# Reading a nanobody interface on a DUF2147 protein

A glutamine on one strand of the target, a DUF2147 domain-containing protein from Pseudomonadota, lay against neighbouring hydrophobic side chains of a 120-residue nanobody. Every structure and every effect on binding described here came from computation, not from measurement.

Target sequence: MRFYCLALLAALPAAAHAAEPITGQWVTKEAKAIVTIAPCGGGLLCGKVTKALKPFTEGNGLDIRNPDPALRTRPIVGLTILSGFKDTGRDWRGRIYNPEEGRDYRSILRRLPDGSLEVKGCWGIFCQTQNWKAVR

Starting nanobody: EVQLVESGGGLVQPGGSLTLSCAASGSISKINRMAWYRQAPGKKRELVAEIRRGGRTLYMDSVKGRFTISRDNAKNSVYLQMNSLRAEDTAVYYCAAKGPSIFPLGDWHWGQGTLVTVSS

Structure prediction before any mutation:
Amino acid sequence: MRFYCLALLAALPAAAHAAEPITGQWVTKEAKAIVTIAPCGGGLLCGKVTKALKPFTEGNGLDIRNPDPALRTRPIVGLTILSGFKDTGRDWRGRIYNPEEGRDYRSILRRLPDGSLEVKGCWGIFCQTQNWKAVR
Amino acid sequence: EVQLVESGGGLVQPGGSLTLSCAASGSISKINRMAWYRQAPGKKRELVAEIRRGGRTLYMDSVKGRFTISRDNAKNSVYLQMNSLRAEDTAVYYCAAKGPSIFPLGDWHWGQGTLVTVSS
């Protein structure tokens, strides 16, 4: 009497199609500011500068290099610098605004295993990366 | 790791002229913006003028038409020609430098400052 043990192939669920959550408060490099990432409609995430940890000397704290002259008097505190971040399943993709350049760039955000936020910005094929720490 | 050395400050009469100089050394391959800031007694440090490696400039309204910023990329130096000086231009002038960055809210590198006094 031959018993054939059929190994049950339990289909592990596919890895979650959602990227690791990135909402919350993040301390930027050099501890200059807190950026708060939150929903901004349409399933997108946005990030605002919500607190200055050090004085902003660039532009005397204003968005003076914005290409739109009407926006040049707006304070950097309260400014959206991360916009339109969409969940791709492994990361979040959107735009990062640098008020010191008056430009936005393609950006990729990813939660790292150590709980930090990897912030990538790209201009064409050239990319730079920073890690921001979670507020504890 | 970036060092900035200012020179050219001093005492000058109203209506006079001075040229400030700033030389950068150290890890300078990353510098693409250089600027002059100033701080008068009891006031906040404020931007005066900025120049990018490509030559594009920015001036605060209070100095437009009187001050000219320029740079010598071969010497890694920036200059501020100050003409038609007024008493309100009296301040410590700081050279500042910053590398290219996609990211907001980076730090400037600062010099020690050079005093400009406009007085009769």

Numbering runs sequentially along each chain and follows no antibody scheme. That glutamine, target Q128, met I102 and F103 of the binder's third hypervariable loop, CDR3. Nearby, binder E50, R52 and K98 formed salt bridges with target loop residues R65, E101 and E100, respectively. Each candidate was made from the running best and compared with it.

## CDR3 along the target's strands

The candidate carrying I102->H was a poorer predicted binder than the starting design. The isoleucine had rested against target Y105, G121, C122 and Q128, while the histidine variant could not be placed reliably. A polar ring may have been a bad match for this partly aromatic, sulfur-containing surface. I102 stayed.

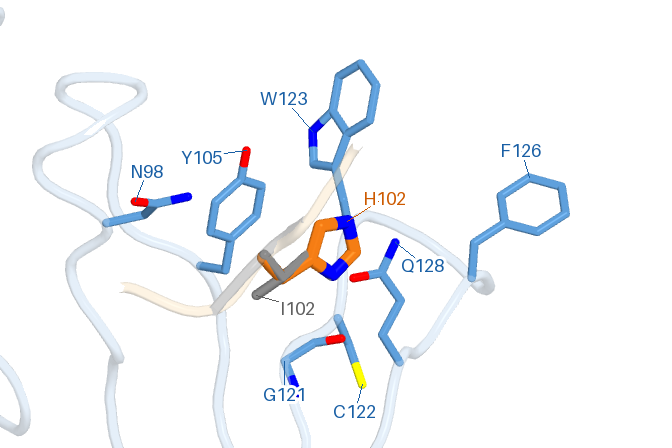
Binder I102->H, with the old side chain in gray, the new one in orange, and target residues including Y105, C122, W123 and Q128 in blue. The close-ups each come from a single predicted structure, whose polar contacts are dashed; the text counts only contacts that most of the models share.

Next door, S101->N also gave a poorer predicted binder and was dropped. The serine had made a backbone hydrogen bond to target N98, and the variant had no dependable bound model. Asparagine can make the same backbone bond, so the contacts left the loss unexplained.

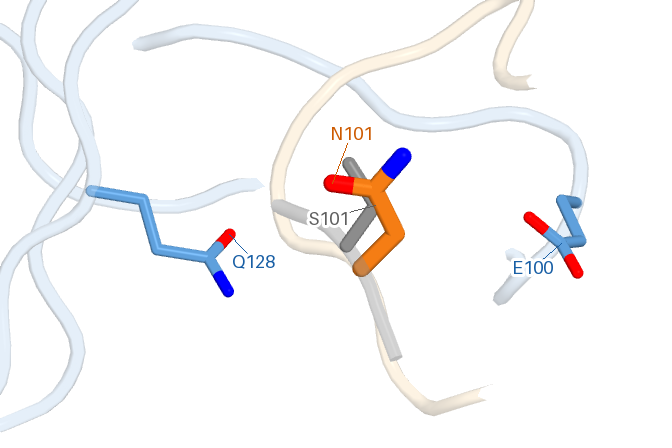
Binder S101->N beside target E100 and Q128.

With P100->R, the nanobody became a better predicted binder, and this candidate took over as the running best. The proline had only grazed target Q128, and the arginine only grazed target E101 and W123, although binder L105 gained contact with target K32. Since the arginine did so little directly, the benefit may have come through the way the loop settled.

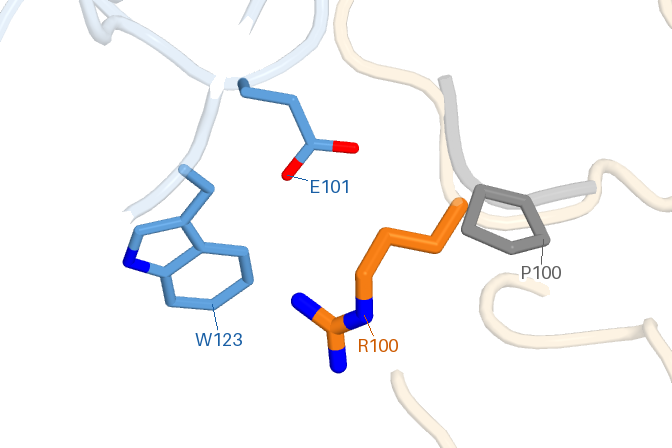
Binder P100->R near target E101 and W123.

F103->Q produced a poorer predicted binder. The phenylalanine had lain against target V119, Q128, T129 and Q130. Glutamine kept the backbone bond to target N98 and added hydrogen bonds to V119 and Q128, but no longer packed against V119 or T129, and binder L105 lost target K32. The new bonds apparently could not repay the loss of nonpolar packing, so F103 remained.

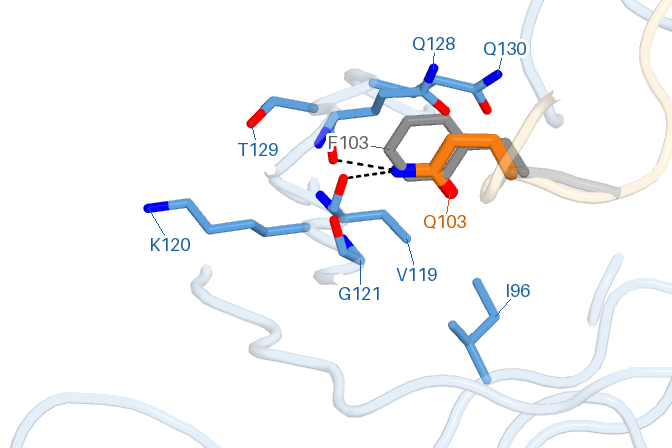
Binder F103->Q among target V119, Q128, T129 and Q130.

## CDR3 and the surrounding charges

Further along CDR3, G106->V made a better predicted binder and was carried forward. Valine preserved the glycine's backbone bond to target K32 and added packing against target E30. Elsewhere, binder Y37 gained a hydrogen bond to the backbone of target E58, binder R45 reached target T57, and binder K98 formed a salt bridge with target E101. Valine restricts a backbone far more than glycine does, so it may have steadied the loop as well as adding surface.

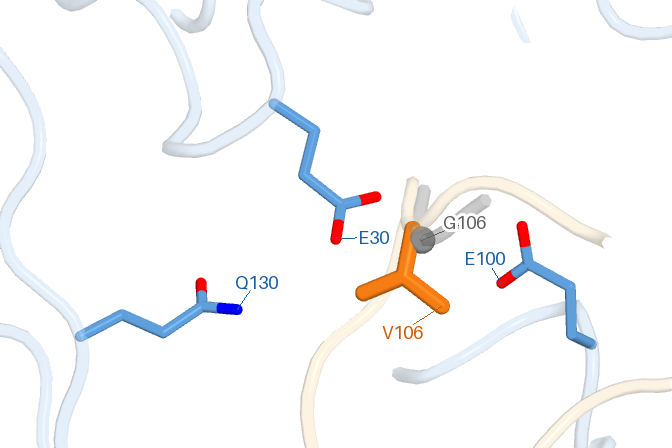
Binder G106->V with target E30, E100 and Q130.

A candidate combining E50->F in CDR2 with F103->M and L105->K in CDR3 was a far poorer predicted binder and was discarded. Beforehand, binder E50 had paired with target R65, F103 had covered the target strands around V119 and Q128, and L105 had touched target K32 and F56. No trustworthy placement emerged afterwards. Losing a salt bridge and bringing a lysine near target K32 were both plausible costs, but no single mutation could be blamed.

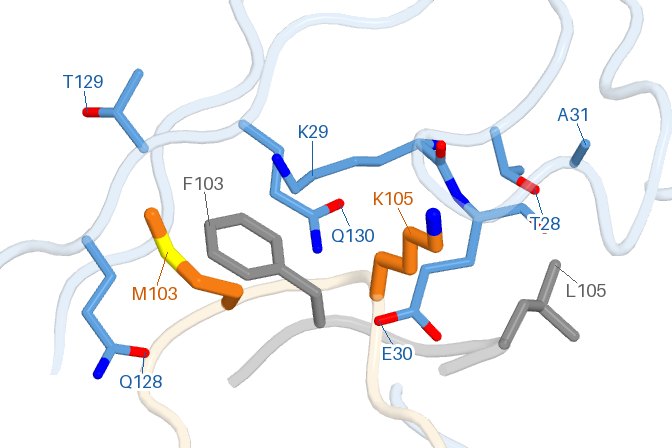
Binder F103->M and L105->K, laid onto the earlier design's pose, with target T28 to A31 and Q128 to Q130.

F103->Y yielded a far poorer predicted binder, leaving the running best unchanged. Tyrosine retained most of the phenylalanine's packing and added hydrogen bonds to the target backbone at V119, G121, Q128 and T129. However, binder Y37 lost its hold on target E58, and binder K98 switched its salt bridge from target E101 to E100. Together with the glutamine result, this suggested that the pocket disfavoured polar groups, which must shed water to enter even when hydrogen-bond partners await them.

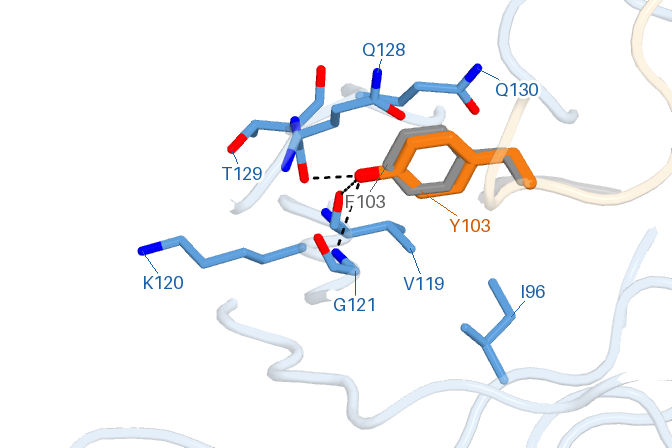
Binder F103->Y among target I96, V119, G121 and Q128.

Together, N32->D in CDR1 and F103->M and D107->K in CDR3 gave a better predicted binder, and all three entered the running best. Methionine packed against target I96, V119, Q128 and Q130, trading the ring's contacts with K120 and T129 for I96. Binder K107 still touched target E30 without the aspartate's charge repulsion, though a backbone bond to E30 and a salt bridge to target K54 disappeared. Binder D32 put a negative charge near target E101, which the asparagine had scarcely reached.

The neighbours adjusted too. Binder S101 gained a hydrogen bond to target Q128 and binder I102 reached target W123, while binder P104 left target I81 and P99. A flexible nonpolar side chain and relief of repulsion could both have helped, but this candidate alone could not separate them.

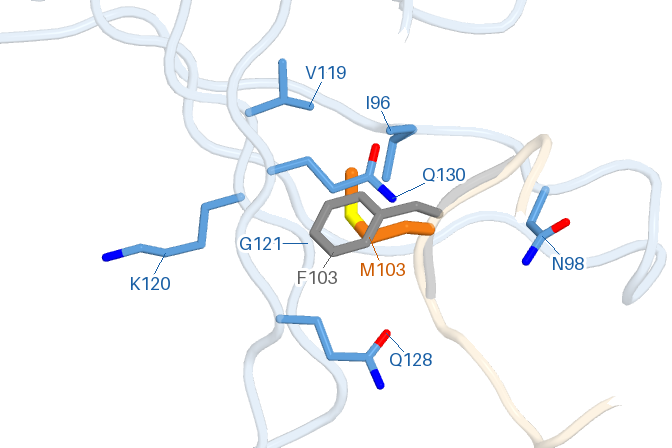
Binder F103->M among target I96, V119, Q128 and Q130.

## Around target E101

R100->N in CDR3 resulted in a poorer predicted binder, so the arginine was kept. It had been close to the like-charged target R103, whereas asparagine just brushed target E101 and Q128. Removing a repulsion would ordinarily help, and these contacts did not account for the result.

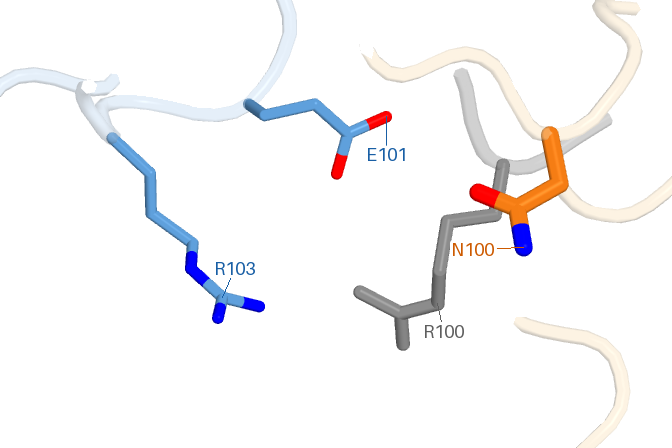
Binder R100->N near target E101 and R103.

In CDR1, R33->F left predicted binding about the same and was not adopted. The arginine had formed a salt bridge with target E101 and a hydrogen bond to the backbone of target E100, at the price of sitting near the positive target R65. Phenylalanine replaced all this with packing against R65, while binder V106 gained a backbone bond to target K32 and binder W108 met target E100. Gains and losses seemingly cancelled.

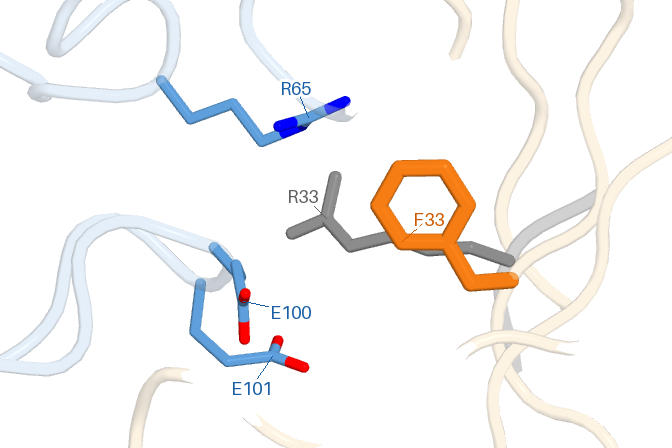
Binder R33->F facing target R65, E100 and E101.

## The strand surface around target Q128

The reversal M103->F made a poorer predicted binder, and methionine stayed. The ring recovered target K120 and T129 but gave up I96. Binder S101 also lost its hydrogen bond to target Q128, although binder L105 regained target K32. This isolated one member of the earlier trio: methionine was preferred in this background, perhaps because its flexible chain fitted toward target I96 more easily.

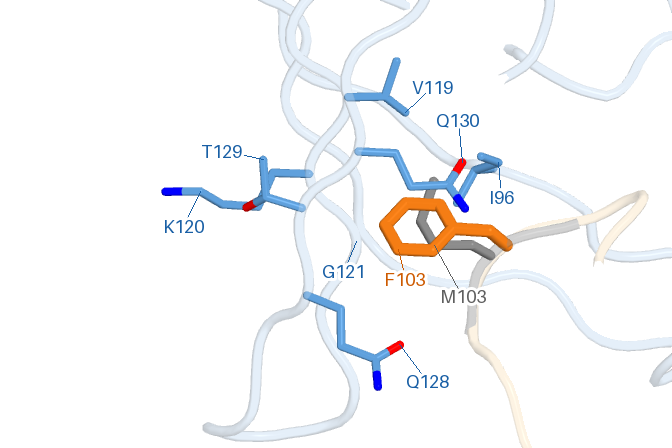
Binder M103->F among target I96, V119, K120 and Q128.

The I102->F candidate was a comparable predicted binder, and the running best kept isoleucine. Phenylalanine held the same packing partners and extended to target F126 and C127, but lost a backbone bond to target N98. Binder M103 and P104 picked up target K120 and I81, respectively. Set beside histidine, this suggested that the patch tolerated a ring if it was nonpolar, with no reward for extra bulk.

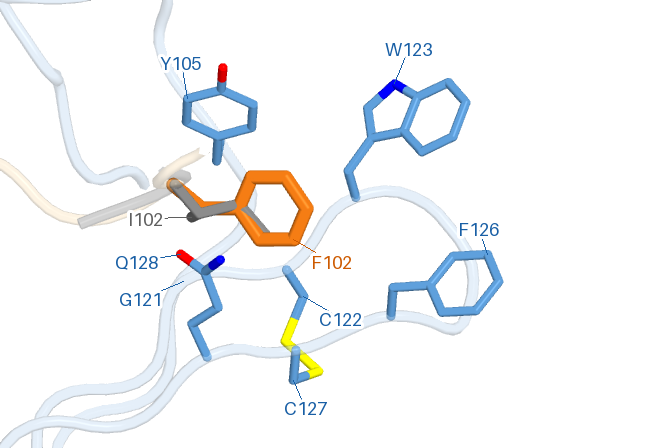
Binder I102->F against target Y105, C122, W123 and F126.

## The target loops bearing R65 and E100

R33->I gave a better predicted binder and became part of the running best. Isoleucine made only glancing contact with target R65 and E100, shedding both the arginine's polar bonds and its repulsion from R65. Binder R52 took up a hydrogen bond to the backbone of target E100, though it now approached R65 itself, and binder K98 packed against E100. Phenylalanine had removed the same charge without benefit, so isoleucine's smaller size may have mattered by leaving its neighbours room.

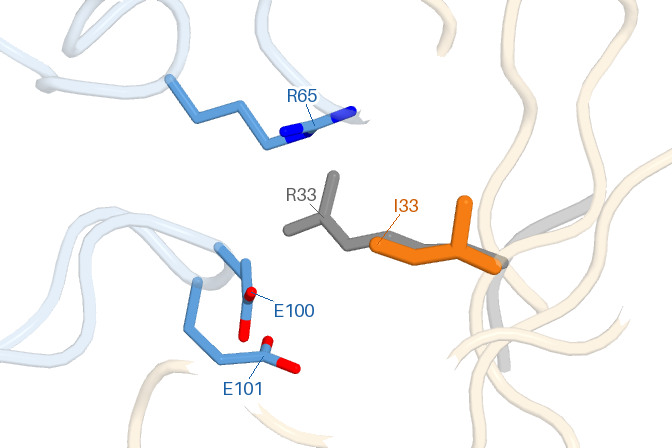
Binder R33->I facing target R65, E100 and E101.

With P104->A in CDR3, the candidate was a poorer predicted binder and was set aside. Proline had contacted target I96 and N98, but alanine reached only N98, and binder M103 lost a backbone bond to target Q128. The proline ring probably supplied both nonpolar surface and a backbone shape that positioned its neighbour.

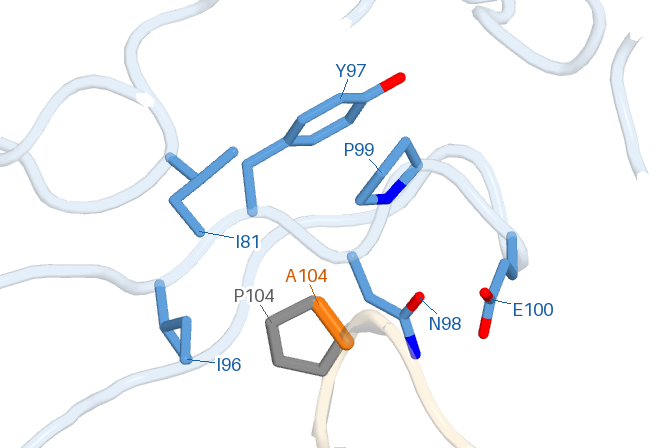
Binder P104->A near target I81, I96, N98 and P99.

D32->S in CDR1 made neither a better nor a poorer predicted binder, and aspartate remained. Serine turned the repulsion from target E101 into a hydrogen bond, while binder M103 again lost its backbone bond to target Q128. The effects may have offset each other, and the aspartate did not appear essential.

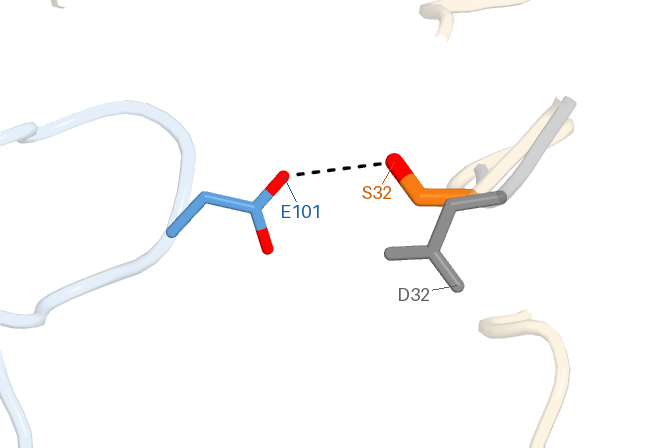
Binder D32->S beside target E101.

In CDR2, E50->Y produced a far poorer predicted binder and was rejected. Glutamate had both packed against target R65 and formed a salt bridge with it, whereas tyrosine kept only the packing. This pointed to the charge pair as the valuable part, consistent with the earlier candidate containing E50->F.

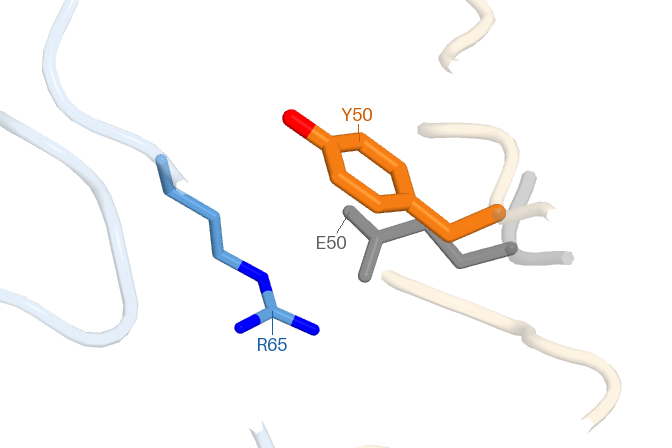
Binder E50->Y beside target R65.

## The whole interface

The best design overall carried N32->D, R33->I, P100->R, F103->M, G106->V and D107->K. It was a far better predicted binder than the starting nanobody, and its interface was modelled with confidence.

Final nanobody: EVQLVESGGGLVQPGGSLTLSCAASGSISKIDIMAWYRQAPGKKRELVAEIRRGGRTLYMDSVKGRFTISRDNAKNSVYLQMNSLRAEDTAVYYCAAKGRSIMPLVKWHWGQGTLVTVSS

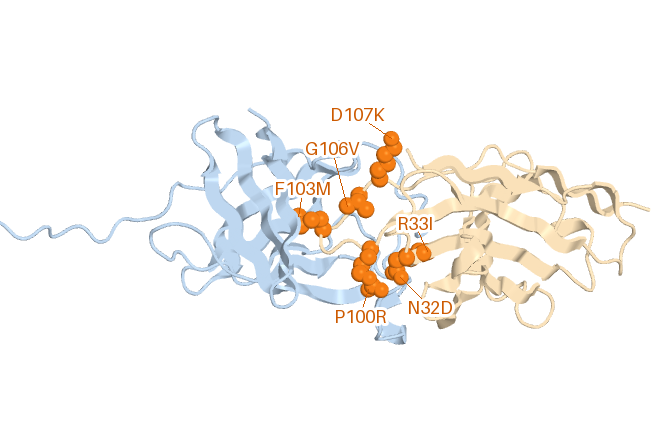
The whole final complex, with the target in pale blue, the binder in pale orange and side chains that differ from the start as orange spheres.

The predictions favoured a binder whose CDR3 laid nonpolar side chains on the target strands while making backbone bonds to target N98 and Q128. On the binder, that meant isoleucine or phenylalanine at 102, methionine at 103 and proline at 104, flanked by serine at 101 and valine at 106. Around this core, they favoured an acidic residue at binder position 50 to pair with target R65, isoleucine at 33 and, for unclear reasons, arginine at 100. Binder K107 suited the charge of target E30, but was tested only in combination.

They disfavoured polar replacements at binder positions 102 and 103, asparagine at 100 or 101, trimming the proline at 104 to alanine, and exchanging the acid at 50 for an aromatic ring. Extra hydrogen bonds or a wider footprint did not by themselves make a better predicted binder.